Engineer: The target is a Halobacteriales protein annotated as polyketide cyclase / dehydrase and lipid transport.

Target sequence: MRTVEVSRFVAAPPAAVGNAVTAESLVAFEGTFSVRDVEEREGEWLVAASARGLDASFRVTETDAGWRVEQAGGAGPFETLTTEVSWRAENEGARVTATSTVSLGLPIAAVTDRIAAWKRRGELERFLDALADAV

Starting nanobody, numbered sequentially: QVQLQESGGGLVQAGGSLRLSCAASGSTYNIDWMGWYRQAPGKEREFVAAIMRRGSTLYADSVKGRFTISRDNAKNTVYLQMNSLKPEDTAVYYCAVTGFWSFRPDYWGQGTQVTVSS

Structure prediction before any mutation:
């Protein structure tokens, strides 16, 4: 299991960040998946997405500090993928933080641990860049 | 379903430079990152460097500052510029690629020998 965290200052008020962070954007802004459908169900959102012949689904829920995204059952090569996005006021804008935990459920050689963290950090940086551009 | 062809290996004196190339062909649109591993006689295969489609890079500590990885996405080709070579860099260098969301290589090249003489 590997956890990575990235953060970025966004020159927009926290309310604008909150409006731009949606069930769709939480999945789409990473740049890996295209969102095909978003369904709200019992206080959570189910996001159906696809990438290069891989279908995936994600369960999105609100948290006290922002949002949580989990890979839903039956999709993708991971045993678990959990991401939390939160933000707080900072100066005249907001500090947005994304934290992700990945588990493959397989024995991982030491080299794959560094590669997994490096790859996930890149995906979270793409998300934060896209968020900053959307506000 | 991806084929990898390495080139650019050879014999070089310590302090010298070599540039490795690896061209991927076949079903290449699913390639996420490309990279290099190496294996010296009697040792385990070790990671050298990798680069994502967007250009983010990762280096092993032993080569950081001396080696530079780059890629040409239009040609599906990854390059490894190896400067300030040391005898310890002597190994067979393997090109490796991964698919989407893979954390270890799905495909390997046949390897190219790099020999650094003192």
């Amino acid at each position: 299991m590997r956890t990575v965290e990235v953060s970025r200052f966004v020159a927009a008020p926290p309310a604008a960040v909150g409006n731009a962070v949606t069930a769709e954007s939480l999945v789409a802004f990473e740049g890996t998946f295209s969102v095909r459908d978003v369904e709200e169900r019992e206080g959570e959102w189910l996001v159906a997405a696809s990438a290069r012949g891989l279908d995936a689904s994600f369960r999105v829920t609100e948290t006290d500090a922002g949002w949580r995204v989990e890979q839903a059952g039956g999709a993708g090569p991971f045993e678990t993928l959990t991401t939390e996005v939160s933000w707080r006021a900072e100066n005249e804008g907001a500090r947005v933080t994304a934290t992700s935990t990945v588990s493959l459920g397989l024995p991982i050689a030491a080299v794959t641990d560094r590669i997994a963290a490096w790859k996930r950090r890149g995906e979270l940086e793409r998300f934060l860049d896209a968020l900053a551009d959307a506000v | 379903q991806v084929q990898l062809q390495e080139s650019g290996g050879g014999l070089v004196q310590a302090g010298g430079s070599l540039r490795l190339s690896c061209a991927a062909s076949g079903s290449t649109y699913n390639i996420d990152w490309m990279g290099w591993y190496r294996q010296a006689p009697g040792k385990e295969r070790e990671f050298v460097a990798a680069i994502m489609r967007r250009g983010s890079t990762l280096y092993a500590d032993s080569v950081k500052g001396r080696f530079t990885i780059s890629r040409d996405n239009a040609k599906n080709t990854v390059y490894l510029q190896m400067n300030s070579l040391k005898p310890e860099d002597t190994a067979v260098y393997y090109c490796a690629v991964t698919g989407f969301w893979s954390f270890r290589p799905d495909y390997w090249g046949q390897g190219t020998q790099v020999t650094v003489s003192s």

All structures and binding effects here are computed, not measured, and may be mistaken.

The first candidate makes Y29R and A50I. Binder Tyr29 packs and backbone-bonds with target Arg52, while Ala50 rests on target Trp118. Is predicted binding stronger or weaker?

Analyst: Weaker, with no reliable pose. Arg29 may repel target Arg52, or isoleucine may crowd Trp118.

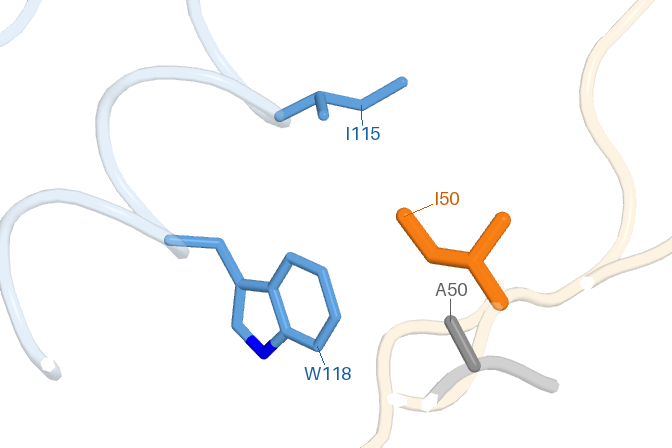
A50I beside target Ile115 and Trp118, with the old side chain gray, the new orange and target residues blue. Each close-up shows one of several predicted models, with close polar atoms joined by dashes; a bond that most other predictions lack is treated as absent in the text.

Engineer: Binder Met52, in CDR2, lies against target Trp118 and Lys119. Does M52Q strengthen the modelled hold?

Analyst: Yes, and it becomes the running best. Gln52 still packs on Trp118 and hydrogen-bonds to its backbone, so an amide seems to suit this spot.

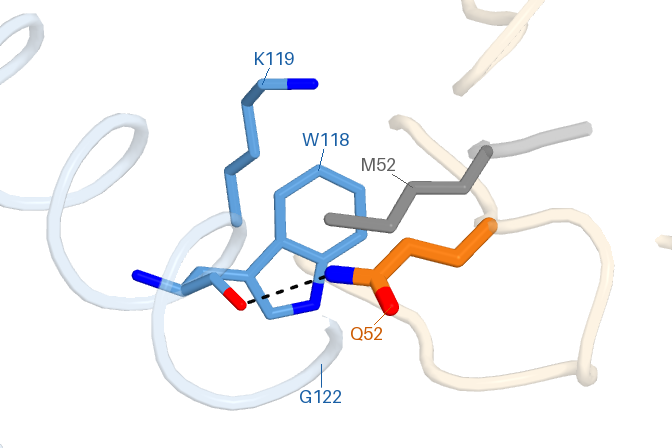
M52Q beside target Trp118, Lys119 and Gly122.

Engineer: In CDR1, Asp32 forms salt bridges with target Lys119 and Arg126, and Trp33 contacts target Ile115 and Trp118. Which way does predicted affinity move with D32W and W33Y?

Analyst: Downward. Trp32 packs on Arg126, and Tyr33 on Trp118 and Lys119, which probably fails to repay the lost salt bridges.

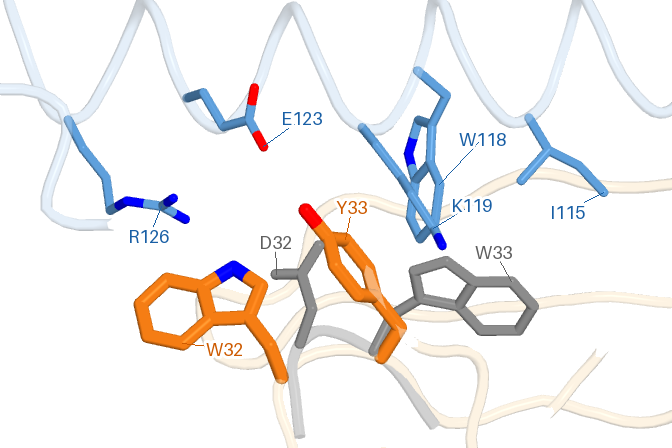
D32W and W33Y near target Ile115, Trp118, Lys119 and Arg126.

Engineer: Binder Ile51 grazes target Trp118, and Gly99 grazes target Lys119. What is expected of I51N with G99R?

Analyst: Greatly impaired binding, without a dependable pose. Such faint contacts don't explain it, though Ile51 may support the nanobody's own fold.

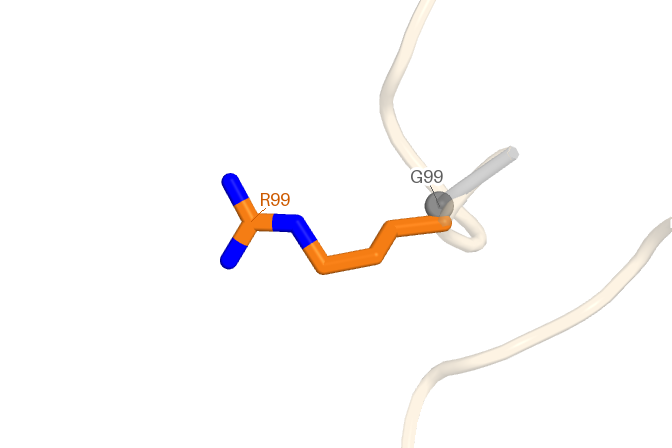
G99R laid onto the earlier pose, with no target residue close enough to draw.

Engineer: Binder Tyr59 backbone-bonds to target Arg114, and Phe103, in CDR3, packs against target Phe78, Leu104, Ala116 and Lys119. How does Y59V with F103D fare?

Analyst: Far worse in the prediction, with no convincing pose. Burying aspartate in that largely nonpolar patch could be costly, though Val59 may contribute.

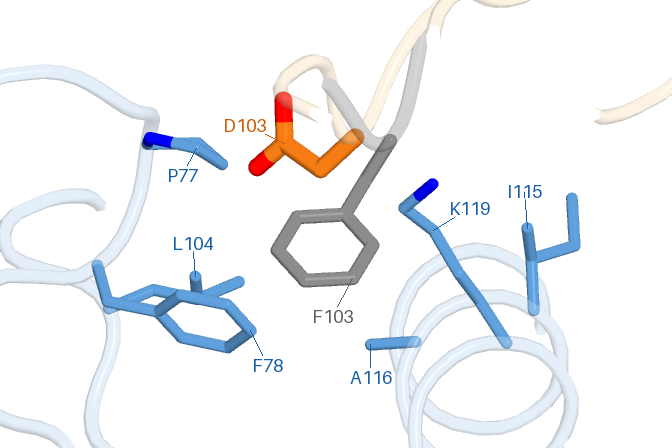
F103D laid onto the earlier pose, near target Pro77, Phe78, Leu104 and Lys119.

Engineer: Binder Trp33 sits on target Ile115 and Trp118, and Phe100 on target Thr32. What is the impact of W33H with F100R?

Analyst: Positive, the prediction says, and both carry forward. His33 keeps the Trp118 contact. Arg100 keeps Thr32, hydrogen-bonds to target Gly31's backbone and uses its own backbone to bond with Lys119. These bonds may outweigh its closeness to target Arg126 and the loss of binder Asp32's bridge to Lys119.

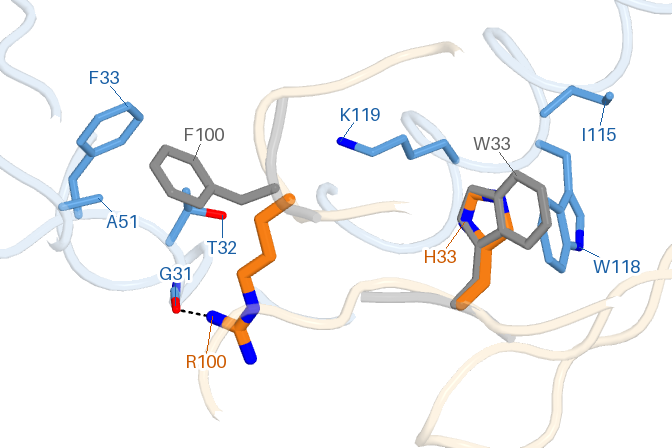
W33H and F100R near target Gly31, Thr32, Trp118 and Lys119.

Engineer: Binder Ser56 hydrogen-bonds to target Trp118, and Leu58 packs against target Arg114, Ile115 and Trp118. With S56L and L58A, is predicted binding stronger or weaker?

Analyst: Weaker. Leu56 touches Trp118 and target Arg121 but loses the hydrogen bond, and Ala58 reaches only Trp118. Either loss could loosen the grip on this helix.

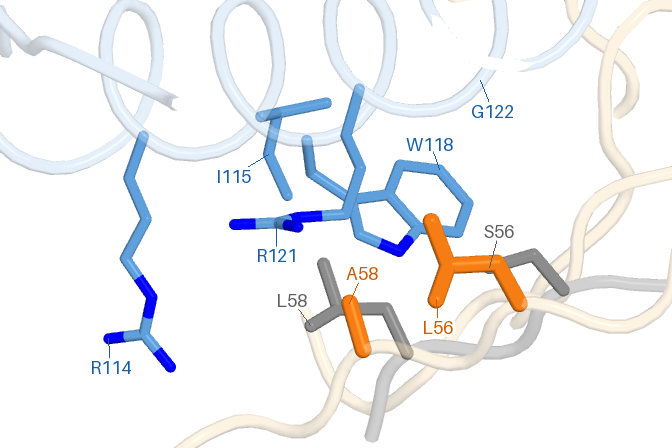
S56L and L58A near target Arg114, Ile115, Trp118 and Arg121.

Engineer: Binder His33 leans on target Trp118, while Arg54 packs on target Arg126 and pairs with target Asp129. Do H33G and R54S strengthen the hold?

Analyst: No, predicted binding gets much weaker, and the pose is uncertain. Removing a ring and a salt bridge together probably strips too much support.

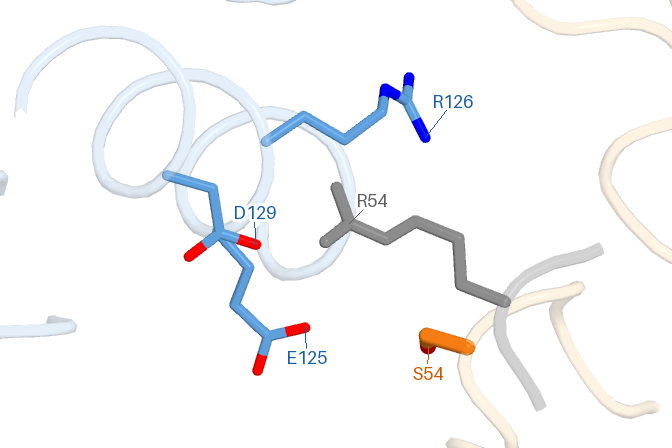
R54S near target Glu125, Arg126 and Asp129.

Engineer: Binder Gly99 only brushes target Lys119. Where does predicted affinity go with G99L?

Analyst: It stays about level, so the running best stands. Leu99 also just brushes Lys119, apparently adding little to the interface.

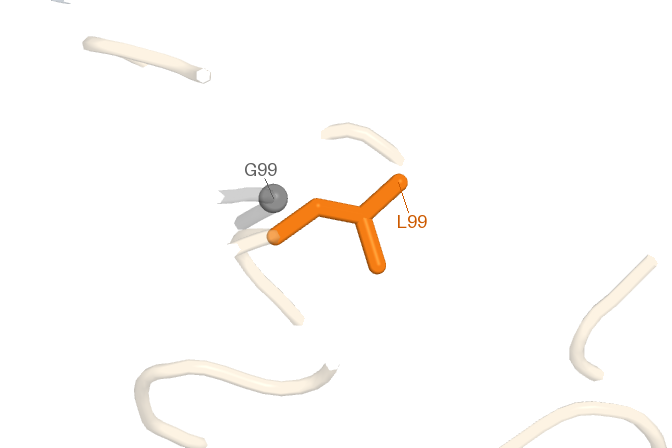
G99L, with no target residue close enough to draw.

Engineer: Binder Leu58 covers target Arg114, Ile115 and Trp118, and Tyr59 backbone-bonds to Arg114. What is expected of L58G with Y59S?

Analyst: Severely impaired binding, with no trustworthy pose. Glycine removes the nonpolar packing, and the pair may unsettle the backbone that meets Arg114.

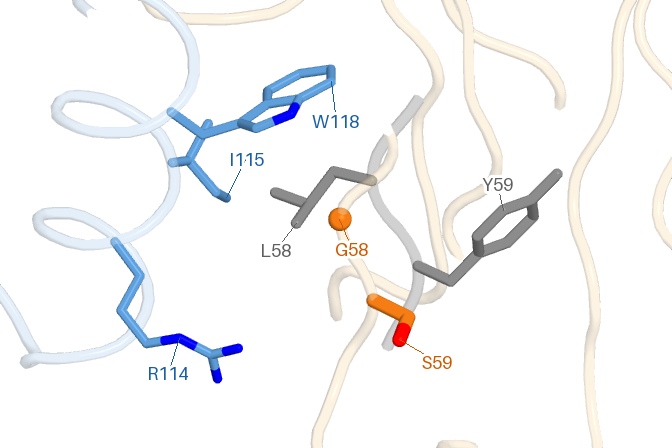
L58G and Y59S near target Arg114, Ile115 and Trp118.

Engineer: Binder Phe103 touches target Pro77 and Leu104, while binder Arg104 has no lasting contact. How does F103H with R104Y compare with the running best?

Analyst: About equally in the prediction, so neither is kept. His103 keeps both contacts and adds target Phe78 and Lys119, and Tyr104 meets target Leu106. Histidine seems an adequate replacement ring, but the extra contacts bring no clear gain.

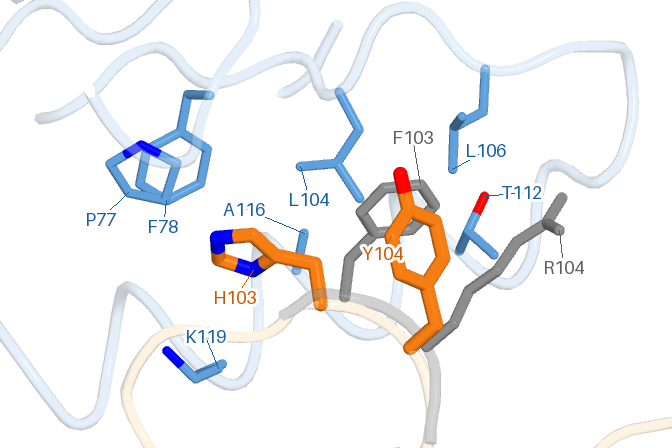
F103H and R104Y near target Pro77, Phe78, Leu104, Leu106 and Lys119.

Engineer: Binder Gln52 and Ser56 both hydrogen-bond to target Trp118, and Gln52 also packs on it. What is the impact of Q52I with S56Y?

Analyst: Strongly negative, most likely, and no reliable pose emerges. Isoleucine's side chain cannot hydrogen-bond, and tyrosine may be too bulky to replace serine.

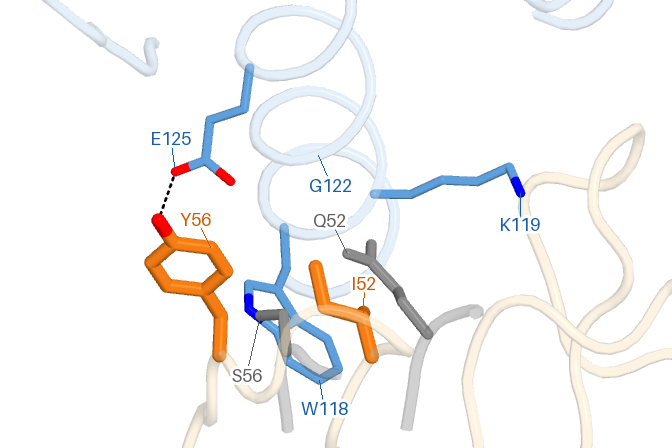
Q52I and S56Y near target Trp118, Lys119, Gly122 and Glu125.

Engineer: Binder Gly99 skims target Lys119, and Phe103 contacts target Pro77 and Leu104. With G99L and F103H together, is predicted binding stronger or weaker?

Analyst: Stronger, giving a new running best. Leu99 still skims Lys119, His103 packs on Pro77, and binder Ser102 gains a backbone hydrogen bond to Lys119. Neither change helped in its earlier candidate, so together they may settle CDR3 differently.

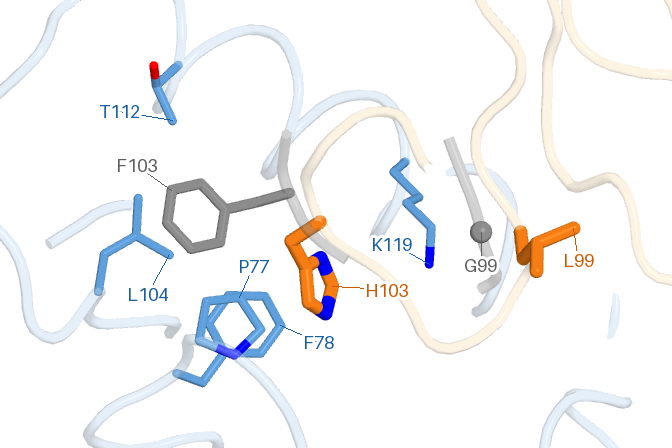
G99L and F103H, with target Pro77, Phe78, Leu104 and Lys119.

Engineer: Binder Gln52 packs and hydrogen-bonds with target Trp118, while Arg53 has no persistent partner. Do Q52N and R53G strengthen the modelled hold?

Analyst: Yes, and both join the running best. Asn52 packs on Trp118 without the hydrogen bond, so that bond seems dispensable, and Gly53 makes no steady contact. Binder Arg54 trades packing on target Arg126 for a salt bridge with target Glu125, a better charge match that may explain the gain.

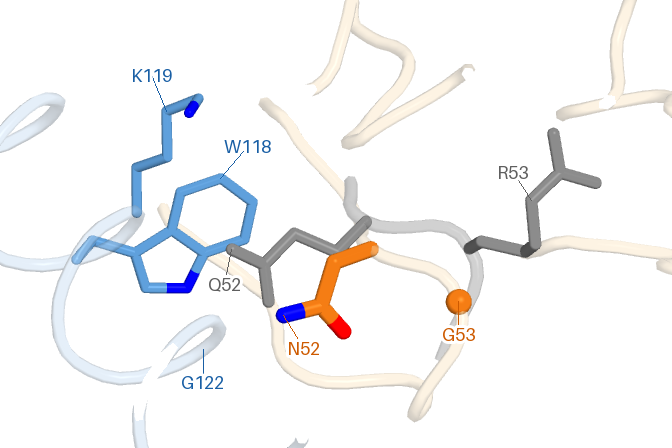
Q52N and R53G near target Trp118, Lys119 and Gly122.

Engineer: Binder His33 contacts target Trp118 and Lys119, and Leu58 spans target Arg114, Ile115 and Trp118. Which way does predicted affinity move with H33W and L58Q?

Analyst: Downward, and the pose shifts. Trp33 touches only Lys119. Gln58 packs and hydrogen-bonds with Trp118 but gives up Arg114 and Ile115, and binder Phe47 leaves target Val111. New contacts elsewhere apparently don't make up for that packing.

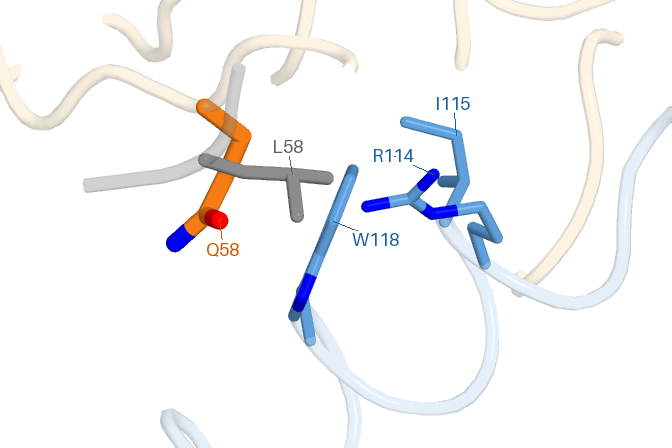
L58Q near target Arg114, Ile115 and Trp118.

Engineer: Which design is best overall?

Analyst: The one carrying W33H, M52N, R53G, G99L, F100R and F103H. It has a confident modelled interface and is predicted to bind far better than the start.

Final sequence: QVQLQESGGGLVQAGGSLRLSCAASGSTYNIDHMGWYRQAPGKEREFVAAINGRGSTLYADSVKGRFTISRDNAKNTVYLQMNSLKPEDTAVYYCAVTLRWSHRPDYWGQGTQVTVSS

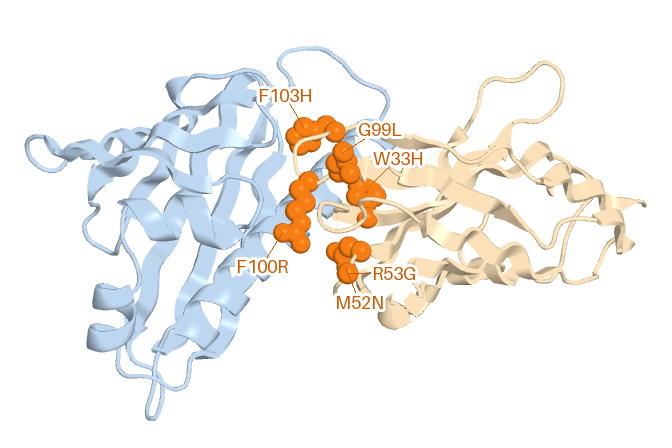
The final complex, target pale blue and binder pale orange, with side chains that differ from the start as orange spheres.

Engineer: What does this target want from a binder?

Analyst: The predictions favor a close fit around the helix bearing target Trp118. On the binder, that means histidine at 33, small alanine at 50, an amide at 52, serine at 56 for its hydrogen bond and leucine at 58, with framework Phe47 covering target Val111 and Ile115.

Around that core they favor complementary charges: binder Asp32 with target Arg126, binder Arg54 with target Glu125 and Asp129, and binder Asp61 with target Arg114. In CDR3, they favor Arg100 reaching target Gly31 and Thr32, and a ring against target Pro77 and Phe78, best supplied by His103 alongside Leu99.

They disfavor shrinking Leu58 or making it polar, adding bulk at 56, replacing Tyr59, removing the charges at 32 or 54, and placing an acid at 103. These warnings come from paired changes, so the blame on any one position remains an inference.